Target, a LysR family transcriptional regulator from Enterobacteriaceae (possibly a single domain): AQQNILALLHTFETAALHMSFTKAATTLSLTQGAVSQRMRSLESMLGFRLFIRMTRKLQLTDEGERLLSVLAFSLKRISDE

Starting antibody Fv: VH: EVKLLESGPGLVAPSESLSITCTISGFSLSYRNVSWIRQPPGKGLEWLGVIYSRGYKSFNSLFKSRLSITRDNSKSQVFLEMDSLQTDDTAMYYCAKMPITSSDSYWGQGTSVTVSS VL: EIVMTQSPKFMSTSIGDRVNITCKATQNIGQYLTWYQQKPGQSPQALIFLTSKRATGVPARFTGSGSGTDFTLTINNVKSEDLADYFCLQLFSLPPTFGSGTKLEIK

The two are predicted to dock like this:
Amino acid sequence: AQQNILALLHTFETAALHMSFTKAATTLSLTQGAVSQRMRSLESMLGFRLFIRMTRKLQLTDEGERLLSVLAFSLKRISDE
Amino acid sequence: EVKLLESGPGLVAPSESLSITCTISGFSLSYRNVSWIRQPPGKGLEWLGVIYSRGYKSFNSLFKSRLSITRDNSKSQVFLEMDSLQTDDTAMYYCAKMPITSSDSYWGQGTSVTVSS
Amino acid sequence: EIVMTQSPKFMSTSIGDRVNITCKATQNIGQYLTWYQQKPGQSPQALIFLTSKRATGVPARFTGSGSGTDFTLTINNVKSEDLADYFCLQLFSLPPTFGSGTKLEIK
Repeated sequence: AQQNILALLHTFETAALHMSFTKAATTLSLTQGAVSQRMRSLESMLGFRLFIRMTRKLQLTDEGERLLSVLAFSLKRISDE
Repeated sequence: EVKLLESGPGLVAPSESLSITCTISGFSLSYRNVSWIRQPPGKGLEWLGVIYSRGYKSFNSLFKSRLSITRDNSKSQVFLEMDSLQTDDTAMYYCAKMPITSSDSYWGQGTSVTVSS
Repeated sequence: EIVMTQSPKFMSTSIGDRVNITCKATQNIGQYLTWYQQKPGQSPQALIFLTSKRATGVPARFTGSGSGTDFTLTINNVKSEDLADYFCLQLFSLPPTFGSGTKLEIK
């Protein structure tokens, strides 16, 4: 479970920056369904929602926004190493 | 349609306290934070603080000792309290939702607060 | 705290001109920068989010660019309705911080 979390977090960052599971799927060479399932899995592991899924619109929850901020800093630091 | 509406006292005497209510319609306060921002006349925007859906709060360090932010989800309201007002606290006060990754930024029309004898 | 240094403070321009407004951050904020427009007597409205994405209804003559620490709002073909104050905002970390603002006047 811990070994998979980096992939789930990267998928989350990509989905959040596009605010579209379809566009994130294209970027990551995954299906939209795979991205959606990864996000549900991440939310289950964390114990809170990251996205508000509306009929025509995807939004981040406030916890999702906090995670994105922490993650953007952390992943950039790792990438710079 | 999302609406945020600030309601405040208008005029406050020096050294007194300010209470402003933000009433929100068109979205649920569940899963969403609300920020308070002020703008002194002719000047820029000053972020005051934020309250998150699960109760976490963060405040601008310059104002932290004088601020309290609370929320009542059942009434769709968020509250700003500020103590020990002085004349330089005269400003337009806004509540707002400022999302990071979308254009769904919503600001109230603001409420004017003047601190004067 | 991340300080956003915005310039110019004031700009007077003519209809049809191109205007550049800059913001510099004291540390790398990635792409987490929003540009706001505040017309006289109104509350701020988002123009550009995530550095370069236009908000709904914003004309294509508004463009955003930059990354990391240096960001630019460009207004092409300035029109009379562009008379406003313009602010950048970093949303990378708490506390979010605004630039000091740019007042744009039309000659």

Numbering is sequential along each chain. Antibody residues are marked VH or VL, and unmarked residues are the target's.

The site is largely helical. VH loops meet Gln59 and a charged stretch containing Asp62, Glu63, Glu65 and Arg66, while VL loops cover the nonpolar Leu17, Leu68, Ala72 and Phe73. Every structure and binding outcome here is predicted by modelling rather than measured. Each mutant is made from, and compared with, the baseline: the best design so far.

## Mutant 1

Problem. What happens on changing VH arginine 54 to glutamine and VL lysine 53 to threonine?

Solution. Computed binding goes down sharply. In the baseline, VH Arg54 forms a salt bridge with Glu63, and VL Lys53 hydrogen-bonds to the Leu17 backbone. Shorter, neutral side chains may sacrifice either interaction, but the mutant has no reliable pose and the changes cannot be separated.

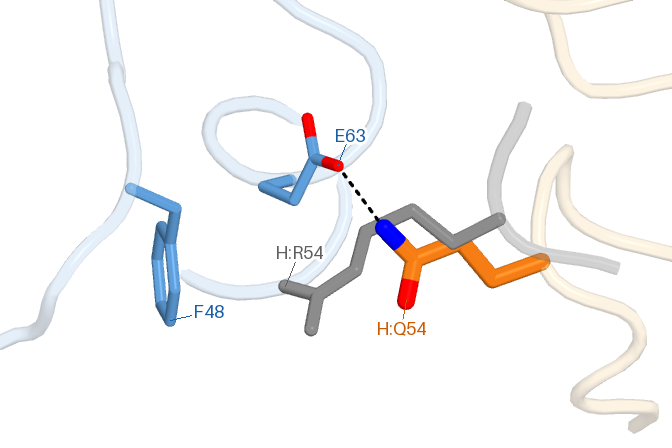
VH arginine 54 to glutamine near Phe48 and Glu63, with the old side chain gray, the new one orange and target residues blue. Only one of the repeated predictions is pictured each time, with dashes for its possible hydrogen bonds; the text counts only contacts that most of the models share.

## Mutant 2

Problem. How does VH serine 53 to alanine fare?

Solution. Predicted affinity is much lower. VH Ser53 hydrogen-bonds to Asp62 through backbone and side chain, and alanine lacks the hydroxyl. That may matter in this baseline, though the model is too uncertain to show it.

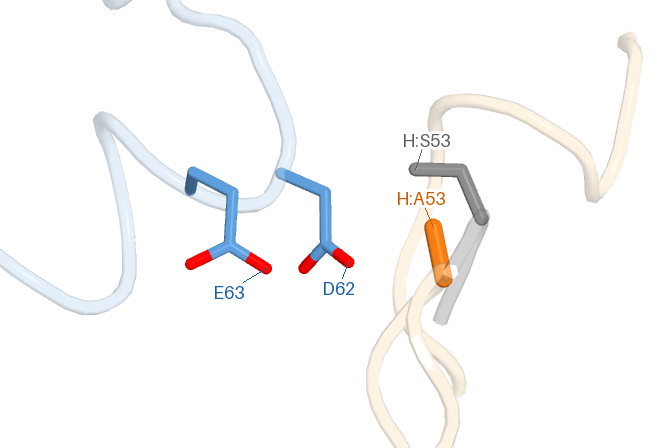
VH serine 53 to alanine, with Asp62 and Glu63.

## Mutant 3

Problem. What about VH serine 53 to leucine?

Solution. Predicted binding is reduced. VH Leu53 only grazes Asp62 and Glu63, and the serine's hydrogen bonds vanish, as do those from VH Tyr31 to Asp62 and VH Arg32 to Gln59. Gains elsewhere do not compensate. A bulky hydrocarbon probably suits this acidic spot poorly.

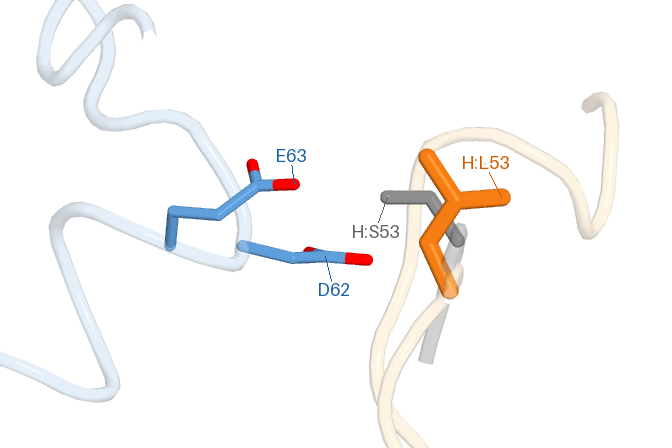
VH serine 53 to leucine, with Asp62 and Glu63.

## Mutant 4

Problem. What follows from VH tyrosine 52 to histidine?

Solution. The modelled interface deteriorates badly, leaving no dependable pose. VH Tyr52, in CDR-H2, rests against Asp62 and Arg66, and the smaller, more polar ring may cover them less well.

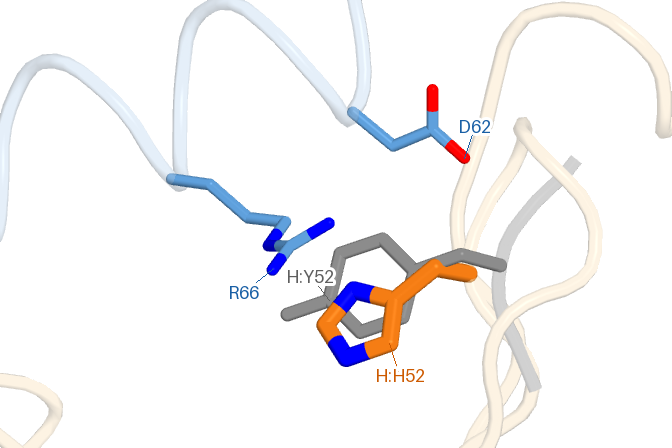
VH tyrosine 52 to histidine, laid onto the baseline's pose, with Asp62 and Arg66.

## Mutant 5

Problem. What does VL glutamine 31 to tyrosine do?

Solution. Computed binding goes down. VL Gln31 brushes Leu17, whereas the tyrosine makes no lasting contact. So small a loss hardly explains the result.

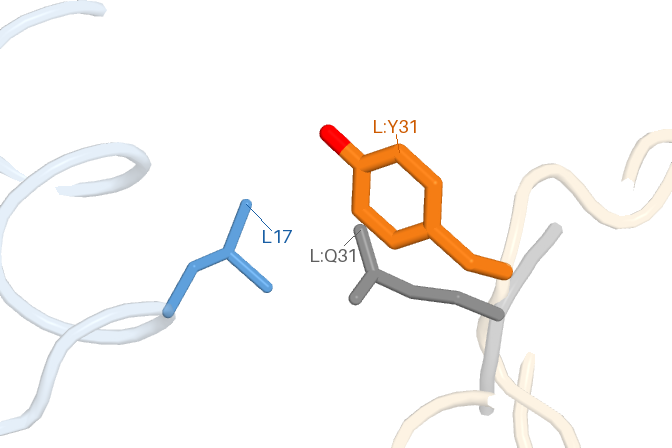
VL glutamine 31 to tyrosine, with Leu17.

## Mutant 6

Problem. How does VH tyrosine 52 to histidine fare alongside VH tyrosine 56 to isoleucine?

Solution. Predicted affinity is far lower, and the pose is uncertain. Both tyrosines lie against Arg66, whose charged end pairs well with aromatic rings. The histidine alone already causes a large drop, so the isoleucine's effect is unknown.

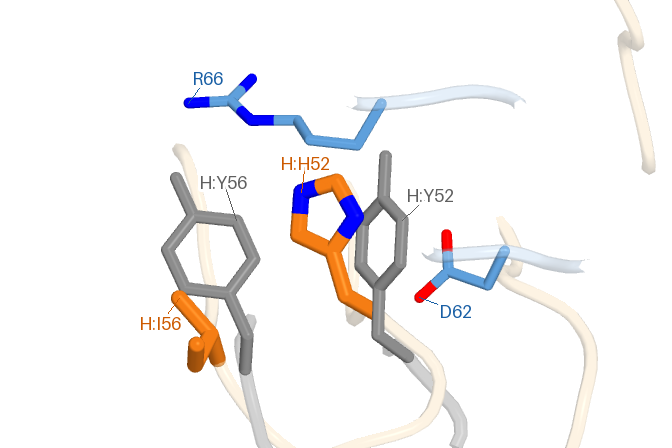
VH tyrosine 52 to histidine and VH tyrosine 56 to isoleucine, with Asp62 and Arg66.

## Mutant 7

Problem. What is the effect of VH arginine 54 to lysine?

Solution. Predicted binding is improved, and this becomes the baseline. VH Lys54 keeps the Glu63 salt bridge. VH Asn33 gains a hydrogen bond to Asp62 and VH Ile100 reaches Leu68, while VH Tyr31 loses its hold on Thr61 and Asp62. The slimmer cation may let the loops settle better.

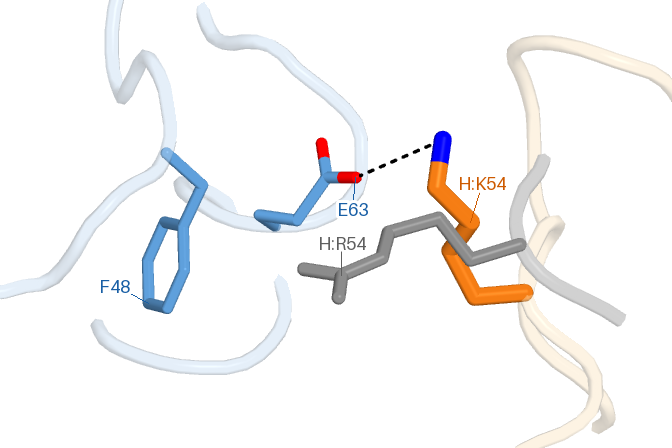
VH arginine 54 to lysine, with Phe48 and Glu63.

## Mutant 8

Problem. What does VH tyrosine 52 to histidine do in this baseline?

Solution. Computed binding again goes down steeply, with no trustworthy pose. The repeat suggests that Asp62 and Arg66 are better covered by a larger ring.

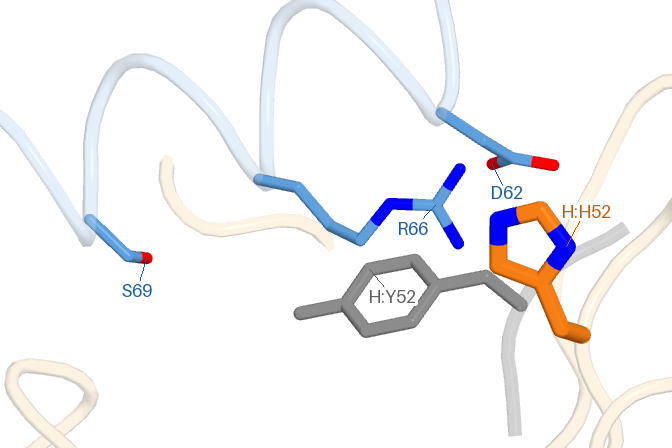
VH tyrosine 52 to histidine, with Asp62, Arg66 and Ser69.

## Mutant 9

Problem. How about VL leucine 50 to tyrosine?

Solution. Predicted binding is greatly reduced. VL Leu50 makes a hydrophobic contact with Leu17. Tyrosine may be too large here, although no clear pose emerges to confirm crowding.

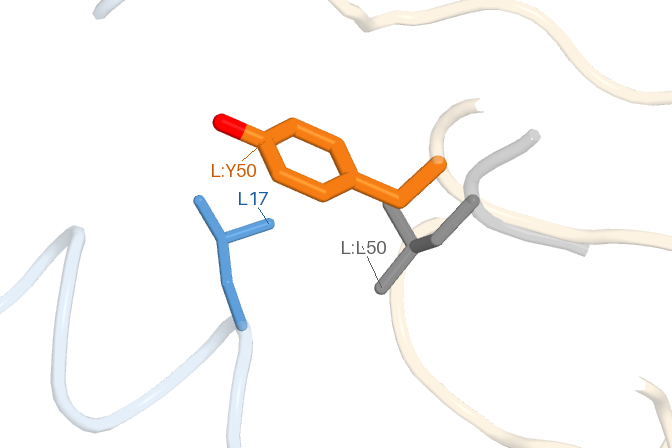
VL leucine 50 to tyrosine, with Leu17.

## Mutant 10

Problem. What comes of VH tyrosine 31 to lysine?

Solution. Predicted affinity is much lower. Either side chain merely skims Asp62, so the direct contact explains little. The losses lie elsewhere: hydrogen bonds from VH Asn33 to Glu65 and VL Lys53 to Leu17 disappear. New contacts from VH Ile100 and VH Thr101 suggest a shifted fit.

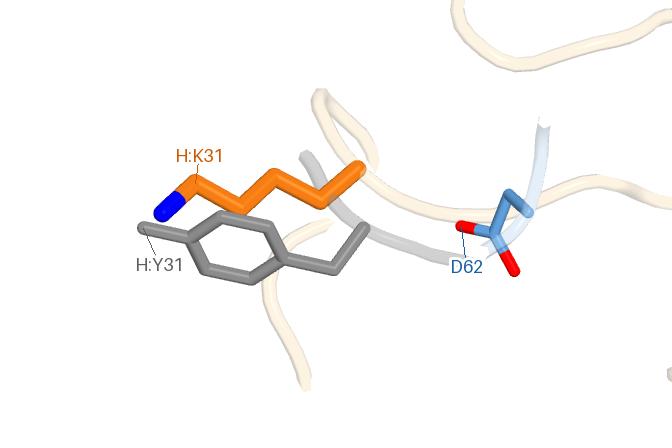
VH tyrosine 31 to lysine, with Asp62.

## Mutant 11

Problem. What if VL lysine 53 goes to arginine and VL phenylalanine 92 to tyrosine?

Solution. The modelled interface deteriorates. VL Arg53 preserves the bond to the Leu17 backbone. VL Tyr92 stays on Ala72 and Phe73 but loses the phenylalanine's contact with Lys76. A hydroxyl may be unwelcome on this nonpolar patch, though neither change is tested alone.

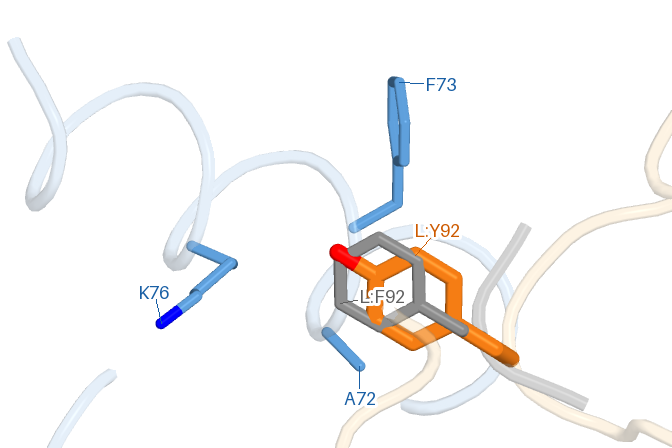
VL phenylalanine 92 to tyrosine, with Ala72, Phe73 and Lys76.

## Mutant 12

Problem. What results from VH arginine 32 to alanine?

Solution. Computed binding goes down. VH Arg32 hydrogen-bonds to the Leu60 backbone, while alanine just grazes Asp62. Neighboring contacts rearrange, and a new salt bridge from VH Lys97 to Asp62 is not enough. The position seems to need a long hydrogen-bond donor.

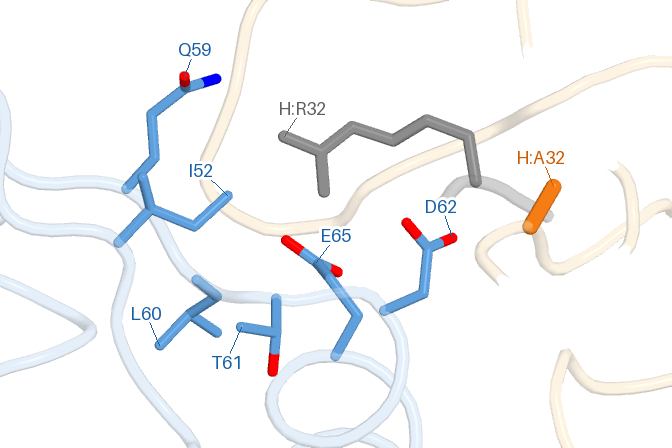
VH arginine 32 to alanine, with target residues including Gln59, Leu60, Asp62 and Glu65.

## Mutant 13

Problem. How does VL leucine 94 to glutamine fare?

Solution. Predicted affinity is higher, and the change is carried forward. VL Leu94, in CDR-L3, packs against Val70, whereas glutamine only brushes Ser69. The contacts do not explain the gain.

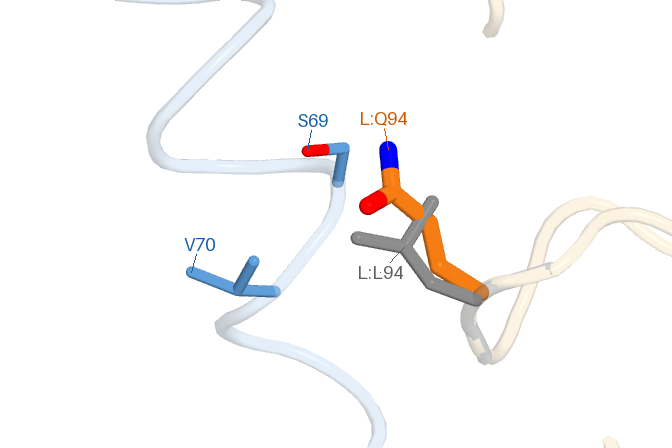
VL leucine 94 to glutamine, with Ser69 and Val70.

## Mutant 14

Problem. What happens with VH tyrosine 52 to tryptophan plus VL leucine 91 to glutamine?

Solution. The modelled interface improves, and both changes join the baseline. Where the tyrosine covers Asp62 and Arg66, VH Trp52 spans Glu65, Arg66 and Ser69. VH Arg32 also gains a salt bridge with Glu65. Neither residue at VL 91 touches the target steadily. The broader ring is a plausible cause, but the credit belongs to the pair.

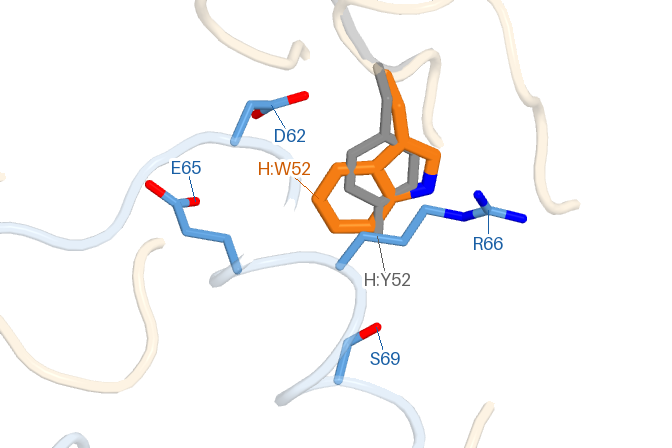
VH tyrosine 52 to tryptophan, with Asp62, Glu65, Arg66 and Ser69.

## Mutant 15

Problem. What follows from VH arginine 32 to valine with VH isoleucine 100 to tyrosine?

Solution. Predicted binding is severely reduced. VH Val32 gives up the Leu60 hydrogen bond and the Glu65 salt bridge, while VH Tyr100 meets Leu68 and Ser69 as isoleucine does. Given mutant 12, losing the arginine is the likelier cause, though the tyrosine may contribute.

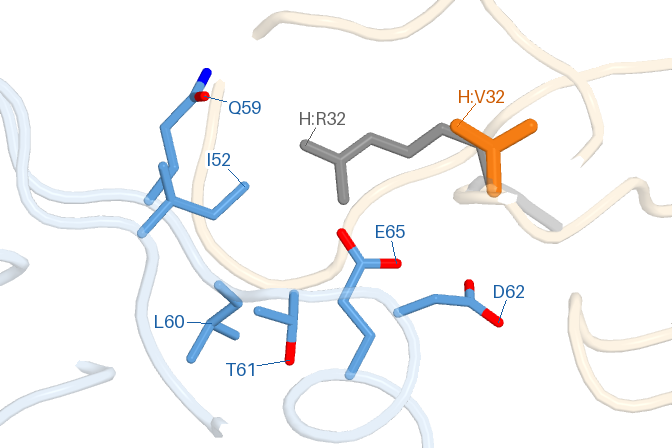
VH arginine 32 to valine, with target residues including Leu60, Asp62 and Glu65.

## Mutant 16

Problem. What about VH tyrosine 31 to lysine together with VL proline 96 to tyrosine?

Solution. Predicted binding is essentially unchanged, so the baseline stays. VH 31 still skims Asp62, and VL Tyr96 brushes Ser69 where proline has no steady contact. VH Thr101 gains Ala16, but the VH Arg32 salt bridge goes. The large penalty of mutant 10 is absent, perhaps owing to the newer baseline or the partner change.

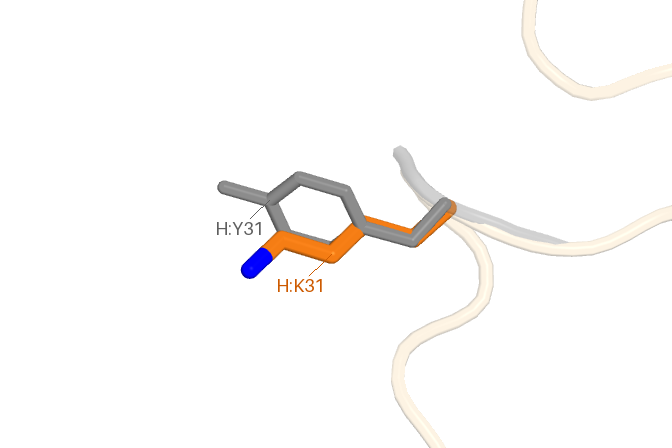
VH tyrosine 31 to lysine, with no target residue close enough to draw.

## Mutant 17

Problem. How does VH serine 53 to alanine fare with VL lysine 53 to arginine?

Solution. Computed binding stays about level, and neither change is kept. VH Ala53 loses the hydroxyl's bond to Asp62 but retains the backbone bond and packing. VL Arg53 still binds the Leu17 backbone. Unlike mutant 2, this one tolerates alanine, so the hydroxyl's value appears to depend on context.

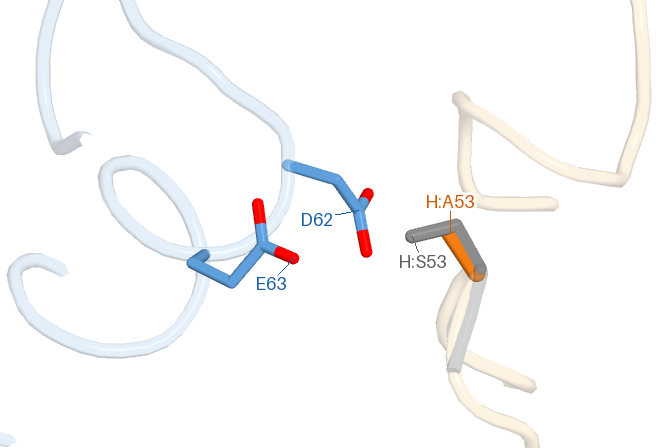
VH serine 53 to alanine, with Asp62 and Glu63.

## The final design

The best design is mutant 14: VH: EVKLLESGPGLVAPSESLSITCTISGFSLSYRNVSWIRQPPGKGLEWLGVIWSKGYKSFNSLFKSRLSITRDNSKSQVFLEMDSLQTDDTAMYYCAKMPITSSDSYWGQGTSVTVSS VL: EIVMTQSPKFMSTSIGDRVNITCKATQNIGQYLTWYQQKPGQSPQALIFLTSKRATGVPARFTGSGSGTDFTLTINNVKSEDLADYFCLQQFSQPPTFGSGTKLEIK

It carries VH Lys54, VH Trp52, VL Gln91 and VL Gln94. Its predicted binding is far better than the start's, and its interface is modelled with confidence.

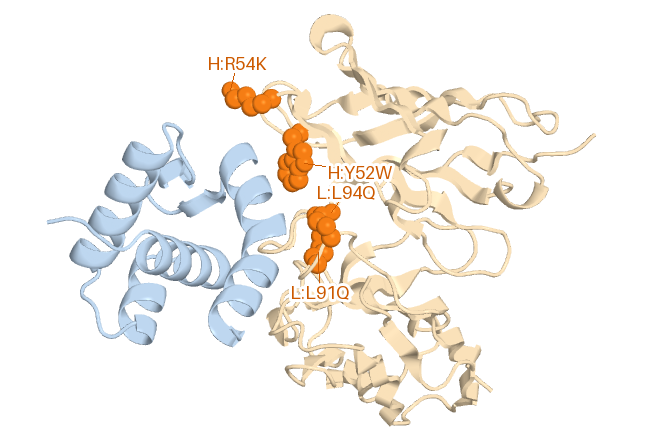
The final complex, with the target pale blue, the antibody pale orange and side chains that differ from the start as orange spheres.

## What this target wants

On the acidic stretch, the predictions favor cations and hydrogen-bond donors: VH Arg32 for Glu65 and the Leu60 backbone, VH Asn33 for Asp62 and Glu65, a small residue at VH 53 for Asp62, and VH Lys54 for Glu63. Over Arg66 they favor a large aromatic at VH 52, with VH Tyr56 alongside.

On the nonpolar patch, the favored design sets VL Leu50 on Leu17, VL Tyr32 across Leu17, Leu68 and Ala72, VH Ile100 on Leu68, and VL Phe92 on Ala72 and Phe73. Lysine or arginine at VL 53 reaches the Leu17 backbone, and glutamine is preferred to leucine at VL 94.

The predictions disfavor histidine at VH 52, leucine at VH 53, short nonpolar residues at VH 32, and tyrosine at VL 31 or VL 50. Lysine at VH 31 and alanine at VH 53 are risky, since their modelled effects depend on the surrounding sequence.